# Reading a nanobody interface on UPF0122 protein CA_C1753

A histidine lies at the heart of a helical site on UPF0122 protein CA_C1753, from Clostridiaceae, with leucines and lysines close by. This protein is the target, and the binder is a nanobody. All structures and binding outcomes here come from computational prediction, not from measurement.

Target sequence: MEERIYLSMLLSTYGSLLTEKQVNVMRLYYDDDLSMPEIAELNNTTRQAIHDLIKRCHKMLLNYENKLKLVEKYKRNEDIKKDIKDKLYILKDKIQDKDNVQLIDEIEKDINSFSI

Starting nanobody: EVQLQASGGGLVQAGGSLRLSCAASRSLLDLYEMGWYRQAPGKQRELVASITTFGLTDYPDSVKGRFAISRDNAENTVYLQMNSLKPEDTAVYYCNTEDPDGGQFWGQGTQVTVSS

Structure prediction before any mutation:
């Protein structure tokens, strides 16, 4: 689902700003599909406490993204990188000169190393 | 700035069902929480259902098991399915959203009347 992919991106991007417990509970619930009562038992707490923790984590992650926009910027940059690579593929198919093919390969390597 | 459009209210006999809709002017993925509140004459406004961006729901005991909130991200719309309606569910129903910064936005109310 799109919202599960979005949450995964938020956790990957901002998870270091959460506590280890917060990240673990979020992964147990969303990745491992444990129920809130099961997670509560594992953490020696109540279902309501787990519910409140997950809800707080949702708000924190969305607040970080609202202010920093790192996921949005990453997605836009990935679209641009794909477009550039598609154009390089077309150009490489038309070129026979070995030095220019190597230059195209170097450009593609640089694009693949670019982040954000 | 979020504009909310609520619809689907009406008159229904006890034991019946209604589905309310709340269309948002902005992507539901950018909003922290969507909710339905109700207010009967002479009473304070009370929460009846909420759903977070990532699907975490909450209900007071008075409607739990009878009401179900759901969301459609493609249509930017949140629904409240109300089943087994009772005369005490009679109220004006409002949809609301909270953004990650704590800003709150309200739709216009829709009247729900449950006759005995």

Residues are numbered sequentially along each chain, not by an antibody scheme. Each design makes one replacement in the binder's parent sequence, meaning the best so far, and is compared with it.

## 1. F54Y

Q: Phe54, in CDR2, nestles among the target's Glu3, Tyr6, Leu7, Leu10, Tyr30, His58 and Leu62, with a backbone hydrogen bond to Tyr30. Which way, if any, does F54Y move predicted binding?

A: Sharply downward. No reliable binding arrangement emerges. Tyrosine adds only a hydroxyl, but this largely hydrophobic pocket probably lacks the room or a suitable partner for it.

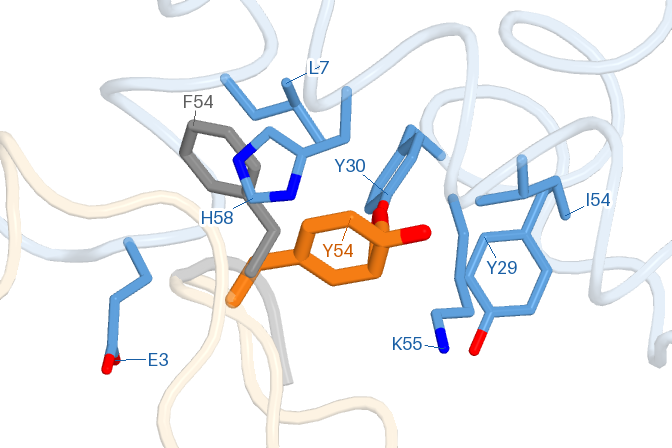
F54Y near target Leu7, Tyr30 and His58, with the old side chain gray, the new one orange and target residues blue. Only one of the repeated predictions is pictured each time, with dashes for its possible hydrogen bonds; the text goes by what most predictions agree on, which may be fewer bonds.

## 2. F54I

Q: F54I puts a branched aliphatic side chain where Phe54 meets the target's leucines and aromatic rings. Is the binder predicted to bind better?

A: No, far worse. The model cannot place the binder with confidence. Hydrophobicity alone seems insufficient: isoleucine is shorter and branches next to the backbone, so it may fill the pocket poorly.

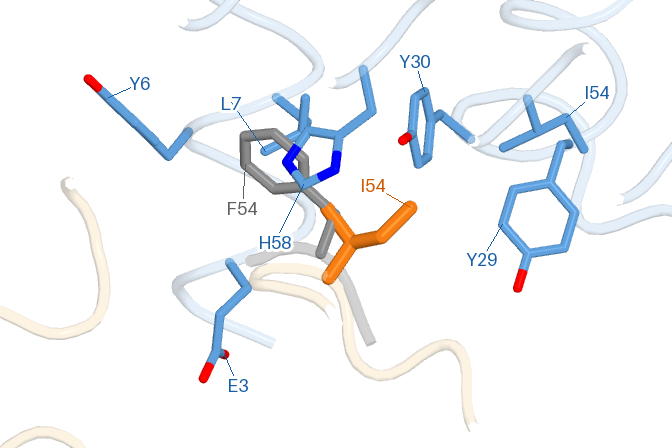
F54I with target Tyr6, Leu7, Tyr30 and His58.

## 3. T52I

Q: Thr52, in CDR2, rests against target Lys55 and hydrogen-bonds to target His58. State whether T52I is favourable or unfavourable for predicted binding.

A: Unfavourable. Ile52 touches both residues but cannot make the hydrogen bond. The binder's Tyr32 also loses contact with Lys55 and His58, and its Phe54 with target Leu62. The missing bond and the disturbed neighbours may both contribute.

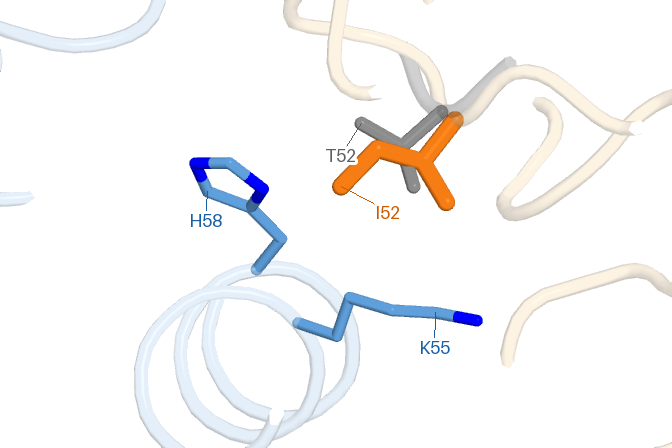
T52I beside target Lys55 and His58.

## 4. T53N

Q: Thr53, in CDR2, leans on target Leu62. True or false: with T53N, the binder is no longer expected to bind as well as the parent sequence.

A: True, it is expected to bind less well. The modelled complex is too uncertain to read contacts from. A short, polar amide plausibly offers the leucine little nonpolar surface.

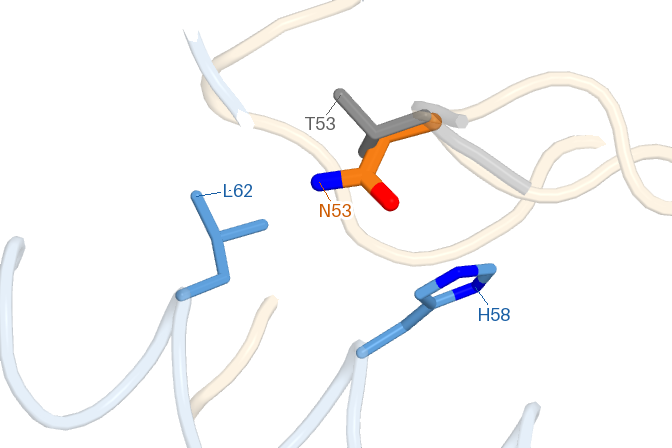
T53N near target His58 and Leu62.

## 5. F54S

Q: F54S exchanges the Phe54 ring, which touches target Tyr6, Leu7 and Leu10 among others, for a small polar group. In what direction, if any, does computed binding move?

A: Steeply downward. No dependable pose is found. Serine would presumably leave most of the pocket empty, giving up the benefit of burying nonpolar surface.

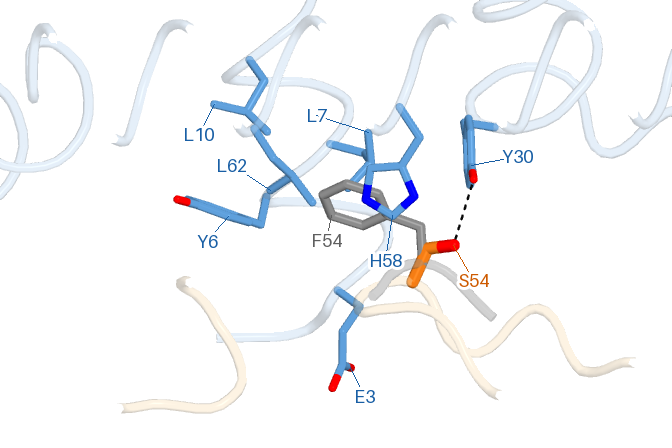
F54S with target Tyr6, Leu7, Leu10 and Leu62.

## 6. Y32V

Q: Tyr32, in CDR1, lies against the target's Lys55, His58, Lys59 and Leu62. Does the binder bind better in the model with Y32V?

A: Yes, better, and Y32V joins the parent sequence. Val32 touches only Lys59 and Leu62, so the contacts do not explain the gain. Perhaps the large ring crowds this stretch of helix and a smaller residue lets the binder settle.

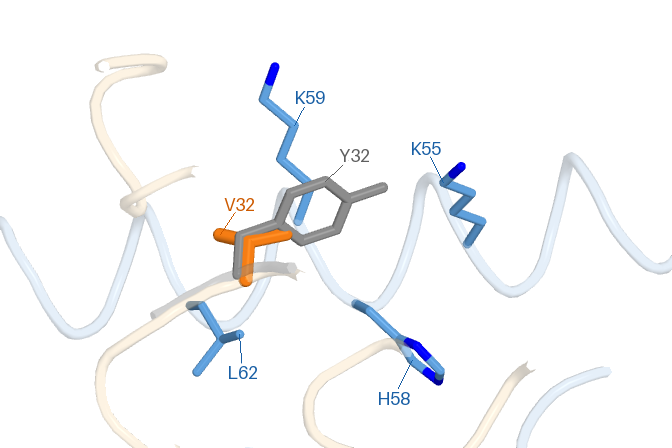
Y32V facing target Lys55, His58, Lys59 and Leu62.

## 7. T57S

Q: Thr57, in CDR2, hydrogen-bonds to target His51 through its backbone. Is T57S favourable or unfavourable for predicted binding?

A: Neither; it looks neutral, and the parent sequence stands. Ser57 keeps the same bond. The deleted methyl group apparently contributes little to the interface.

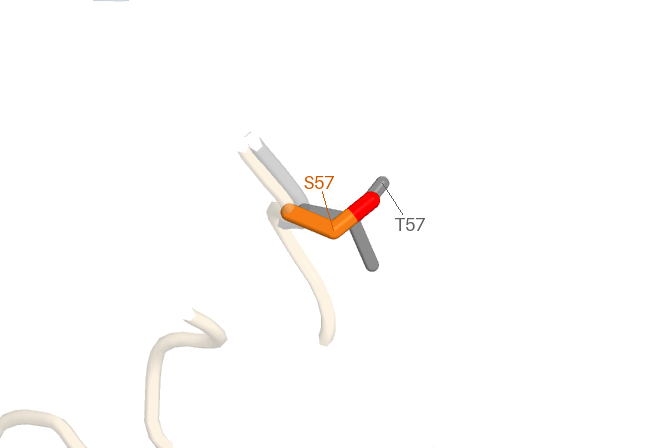
T57S, with no target residue close enough to draw.

## 8. T57L

Q: T57L places a larger, nonpolar side chain on Thr57, whose backbone bonds to target His51. True or false: predicted binding falls below that of the parent sequence.

A: False; it is about as good, and Thr57 stays. Leu57 retains the backbone bond and adds no contact. Side-chain identity probably matters little where only the main chain engages the target.

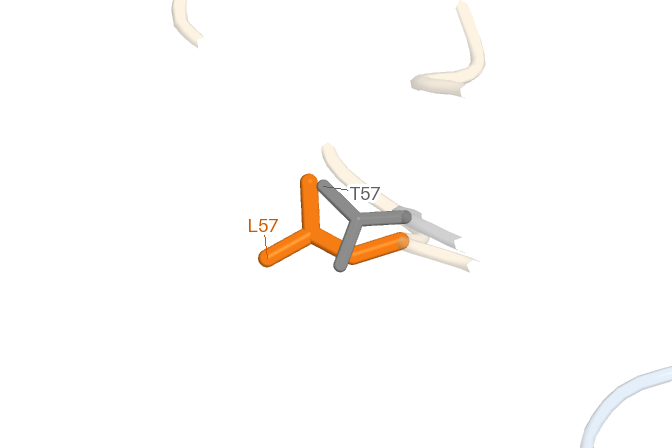
T57L, with no target residue within drawing range.

## 9. L56R

Q: Leu56, in CDR2, sits against the target's Met36, His51, Ile54 and Lys55. Which way, if any, does L56R shift modelled binding?

A: Far downward. The prediction settles on no trustworthy pose. Arginine likely brings too much length and charge to a partly hydrophobic patch, and the target's lysine may repel it.

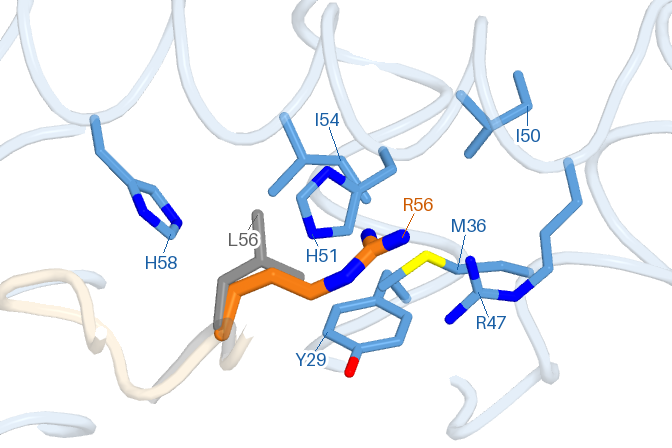
L56R laid onto the earlier design's pose, near target Met36, His51 and Ile54.

## 10. F54L

Q: Phe54 still occupies the target pocket that includes Leu7, Leu10 and Tyr30. Is the binder expected to bind better with F54L?

A: No, worse. Leu54 keeps the target's Tyr6, Leu7, Leu10, His58 and Leu62, but loses Glu3 and Tyr30, including the backbone bond. The binder's Leu29 also parts from Glu3. Leucine seems to mimic the ring better than isoleucine does, while still underfilling the space.

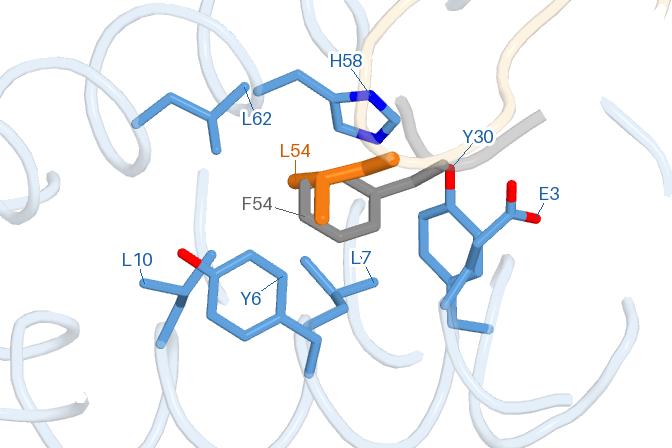
F54L among target Tyr6, Leu7, Leu10, Tyr30 and Leu62.

## 11. L29F

Q: Leu29, in CDR1, touches the target's Glu2, Glu3 and Tyr6. State whether L29F helps or harms computed binding.

A: Neither; it looks neutral, so Leu29 is kept. Phe29 meets the same residues. This polar end of the target chain probably has room for a ring but offers little reward for one.

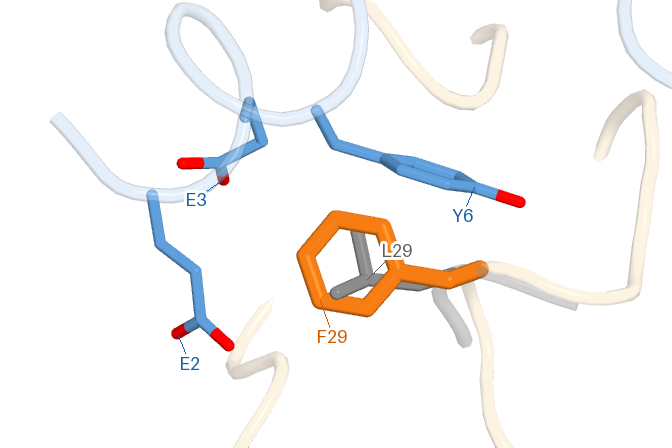
L29F beside target Glu2, Glu3 and Tyr6.

## 12. V32N

Q: Val32, in CDR1, contacts target Lys59 and Leu62. True or false: with V32N, the binder is predicted to bind less well than the parent sequence.

A: False; the prediction is about the same, and Val32 remains. Asn32 touches only Lys59. The binder's Glu33 gains a salt bridge to that lysine, while its Phe54 loses its packing against target Tyr30. These changes may offset each other, and modest size seems more important here than polarity.

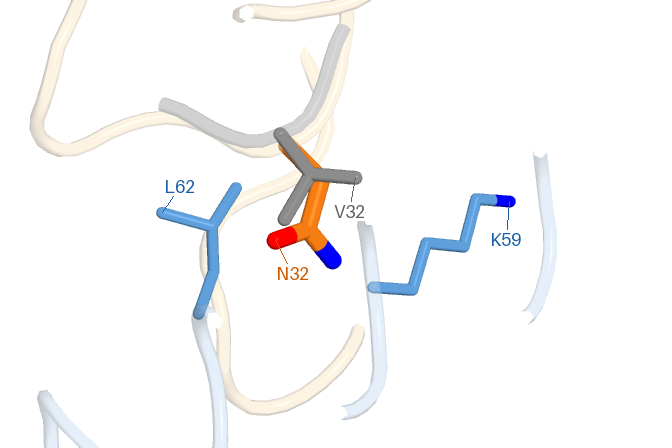
V32N near target Lys59 and Leu62.

## 13. D58E

Q: The binder's Asp58, in CDR2, rests against target His51. In what direction, if any, does D58E move predicted binding?

A: No direction; it stays roughly put, and the parent sequence is unchanged. Glu58 also touches His51. With the charge preserved, the extra methylene seems easily accommodated.

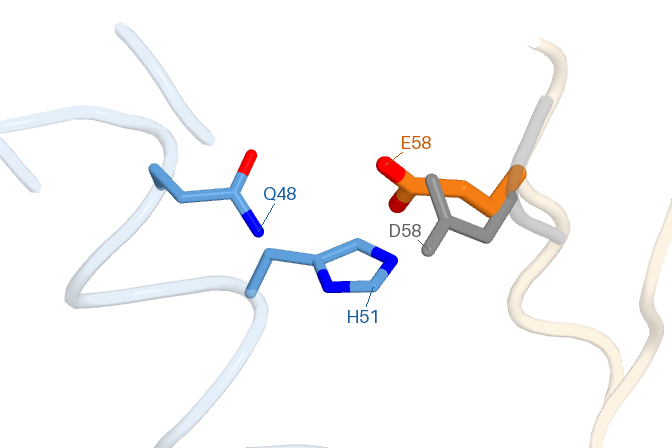
D58E next to target Gln48 and His51.

## 14. D58P

Q: D58P replaces the binder's Asp58, the neighbour of target His51, with proline. Does the model have it binding better?

A: No, much worse. Pro58 makes no lasting contact, and the binder shifts. Its Thr52 loses the bond to target His58, Thr53 leaves target Leu62, and Phe54 leaves target Glu3. New hydrogen bonds, from binder Asp30 to target Tyr6 and from the Phe54 backbone to target Tyr29, do not compensate. Proline restricts the backbone and lacks an amide hydrogen, so it may distort CDR2.

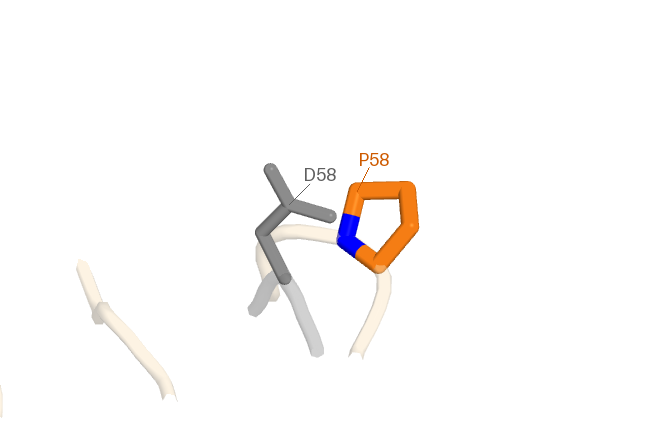
D58P with the old binder laid onto the new pose and no target residue close enough to draw.

## 15. F54R

Q: F54R introduces a long, charged side chain at Phe54, whose target contacts include Glu3 as well as Leu7 and Leu10. Is it predicted to be favourable or unfavourable?

A: Strongly unfavourable. No credible placement of the binder results. Any attraction to Glu3 is probably outweighed by the cost of burying a charge among leucines.

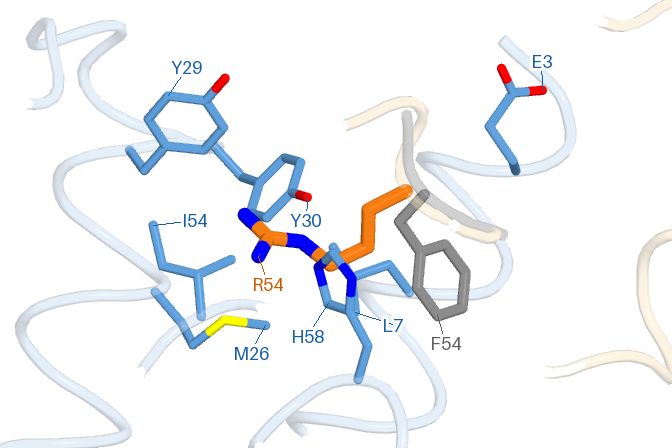
F54R laid onto the earlier design's pose, near target Glu3, Leu7, Tyr29 and Tyr30.

## 16. T52E

Q: In the current parent sequence, Thr52 hydrogen-bonds to target His58. True or false: with T52E, the binder is no longer predicted to bind as well.

A: False; predicted binding improves, and T52E is carried forward. Glu52 keeps the bond and lies against target Lys55 and His58. The binder's Asp58 gains a salt bridge to Lys55, its framework Arg71 gains one to target Glu3, and its Leu56 reaches His58, although Phe54 lets go of target Tyr30. A carboxylate plausibly suits this basic stretch of helix, and the surrounding adjustments may help too.

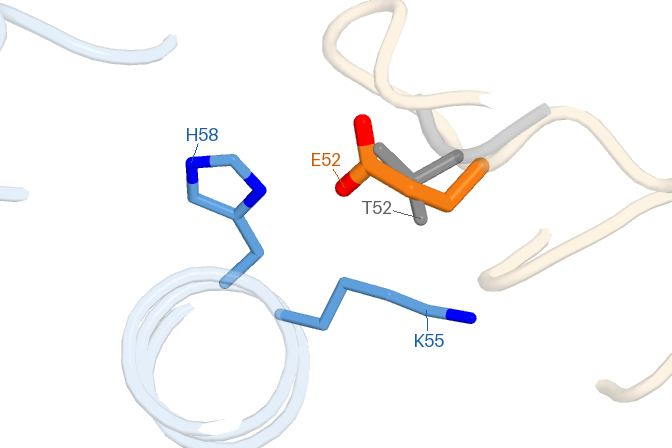
T52E with target Lys55 and His58.

## 17. T53R

Q: Thr53, in CDR2, still contacts target Leu62. Which way, if any, does T53R move expected binding?

A: Upward, and T53R enters the parent sequence. Arg53 forms a salt bridge with target Glu3 and touches target Tyr6 and Leu62. The binder's Val32 regains contact with Leu62, while its Leu29 leaves Glu2 and Glu3 and its Phe54 leaves Glu3. Unlike asparagine, arginine can probably cover the leucine with its long stem while delivering a charge to the glutamate.

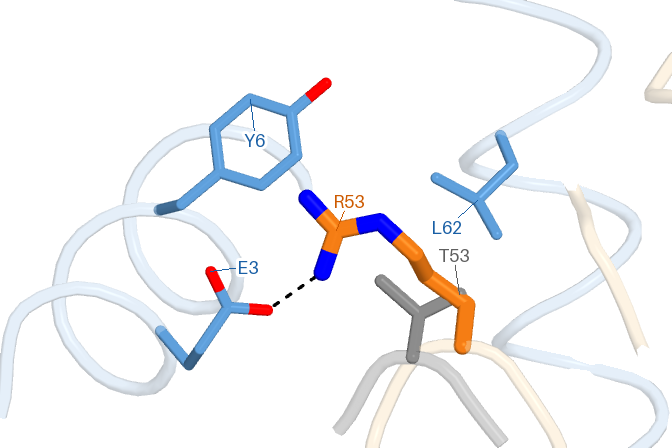
T53R alongside target Glu3, Tyr6 and Leu62.

## 18. E52Q

Q: Glu52 touches target Lys55 and His58 and hydrogen-bonds to the latter. Is the binder predicted to bind better with E52Q?

A: No, far worse. Gln52 still touches Lys55 and bonds to His58, though it packs less against the histidine. It even adds a bond to the Lys55 backbone, and binder Phe54 regains target Glu3. The contacts hardly explain so large a drop. Since the shapes are nearly identical, the lost negative charge is the likely cause.

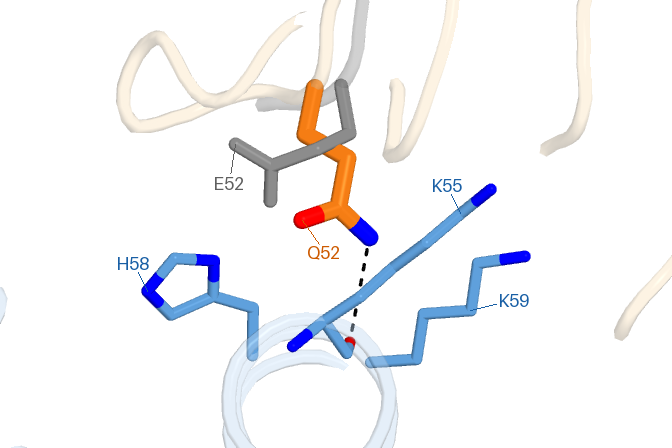
E52Q near target Lys55, His58 and Lys59.

## What this target wants from a binder

The best design combines Y32V, T52E and T53R. It is predicted to bind far better than the starting nanobody, with a confidently modelled interface.

Final sequence: EVQLQASGGGLVQAGGSLRLSCAASRSLLDLVEMGWYRQAPGKQRELVASIERFGLTDYPDSVKGRFAISRDNAENTVYLQMNSLKPEDTAVYYCNTEDPDGGQFWGQGTQVTVSS

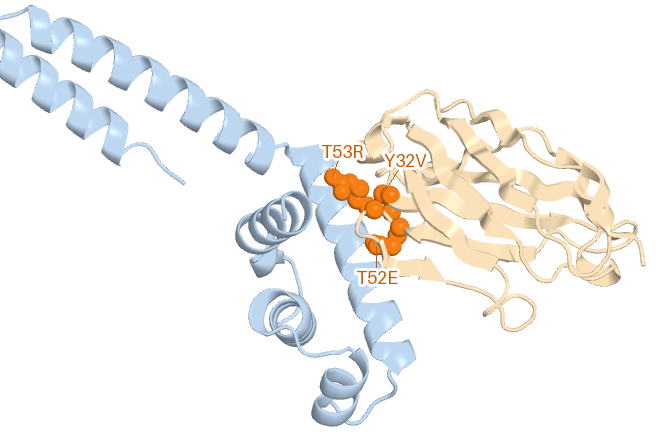
The final complex, with the target pale blue, the binder pale orange and the side chains that differ from the start as orange spheres.

The predictions favour an interface built around CDR2. Binder position 54 wants phenylalanine against the target's Tyr6, Leu7, Leu10, His58 and Leu62. Position 56 does well with leucine beside target Met36 and Ile54. Next to these hydrophobic anchors, the preferred charges complement the target: glutamate at 52 near Lys55 and His58, and arginine at 53 reaching Glu3.

In CDR1, position 32 prefers a compact side chain, valine or asparagine, to tyrosine. The binder's Glu33 and Glu98 pair with target lysines, and its Pro100 and Asp101 meet target Asn63 and Asn66, though none of these binder residues is varied here. Position 29 tolerates phenylalanine, 57 serine or leucine, and 58 either acidic residue.

The predictions argue against every alternative tried at binder position 54, even tyrosine and leucine. They also disfavour arginine at 56, proline at 58, asparagine at 53, and isoleucine or glutamine at 52.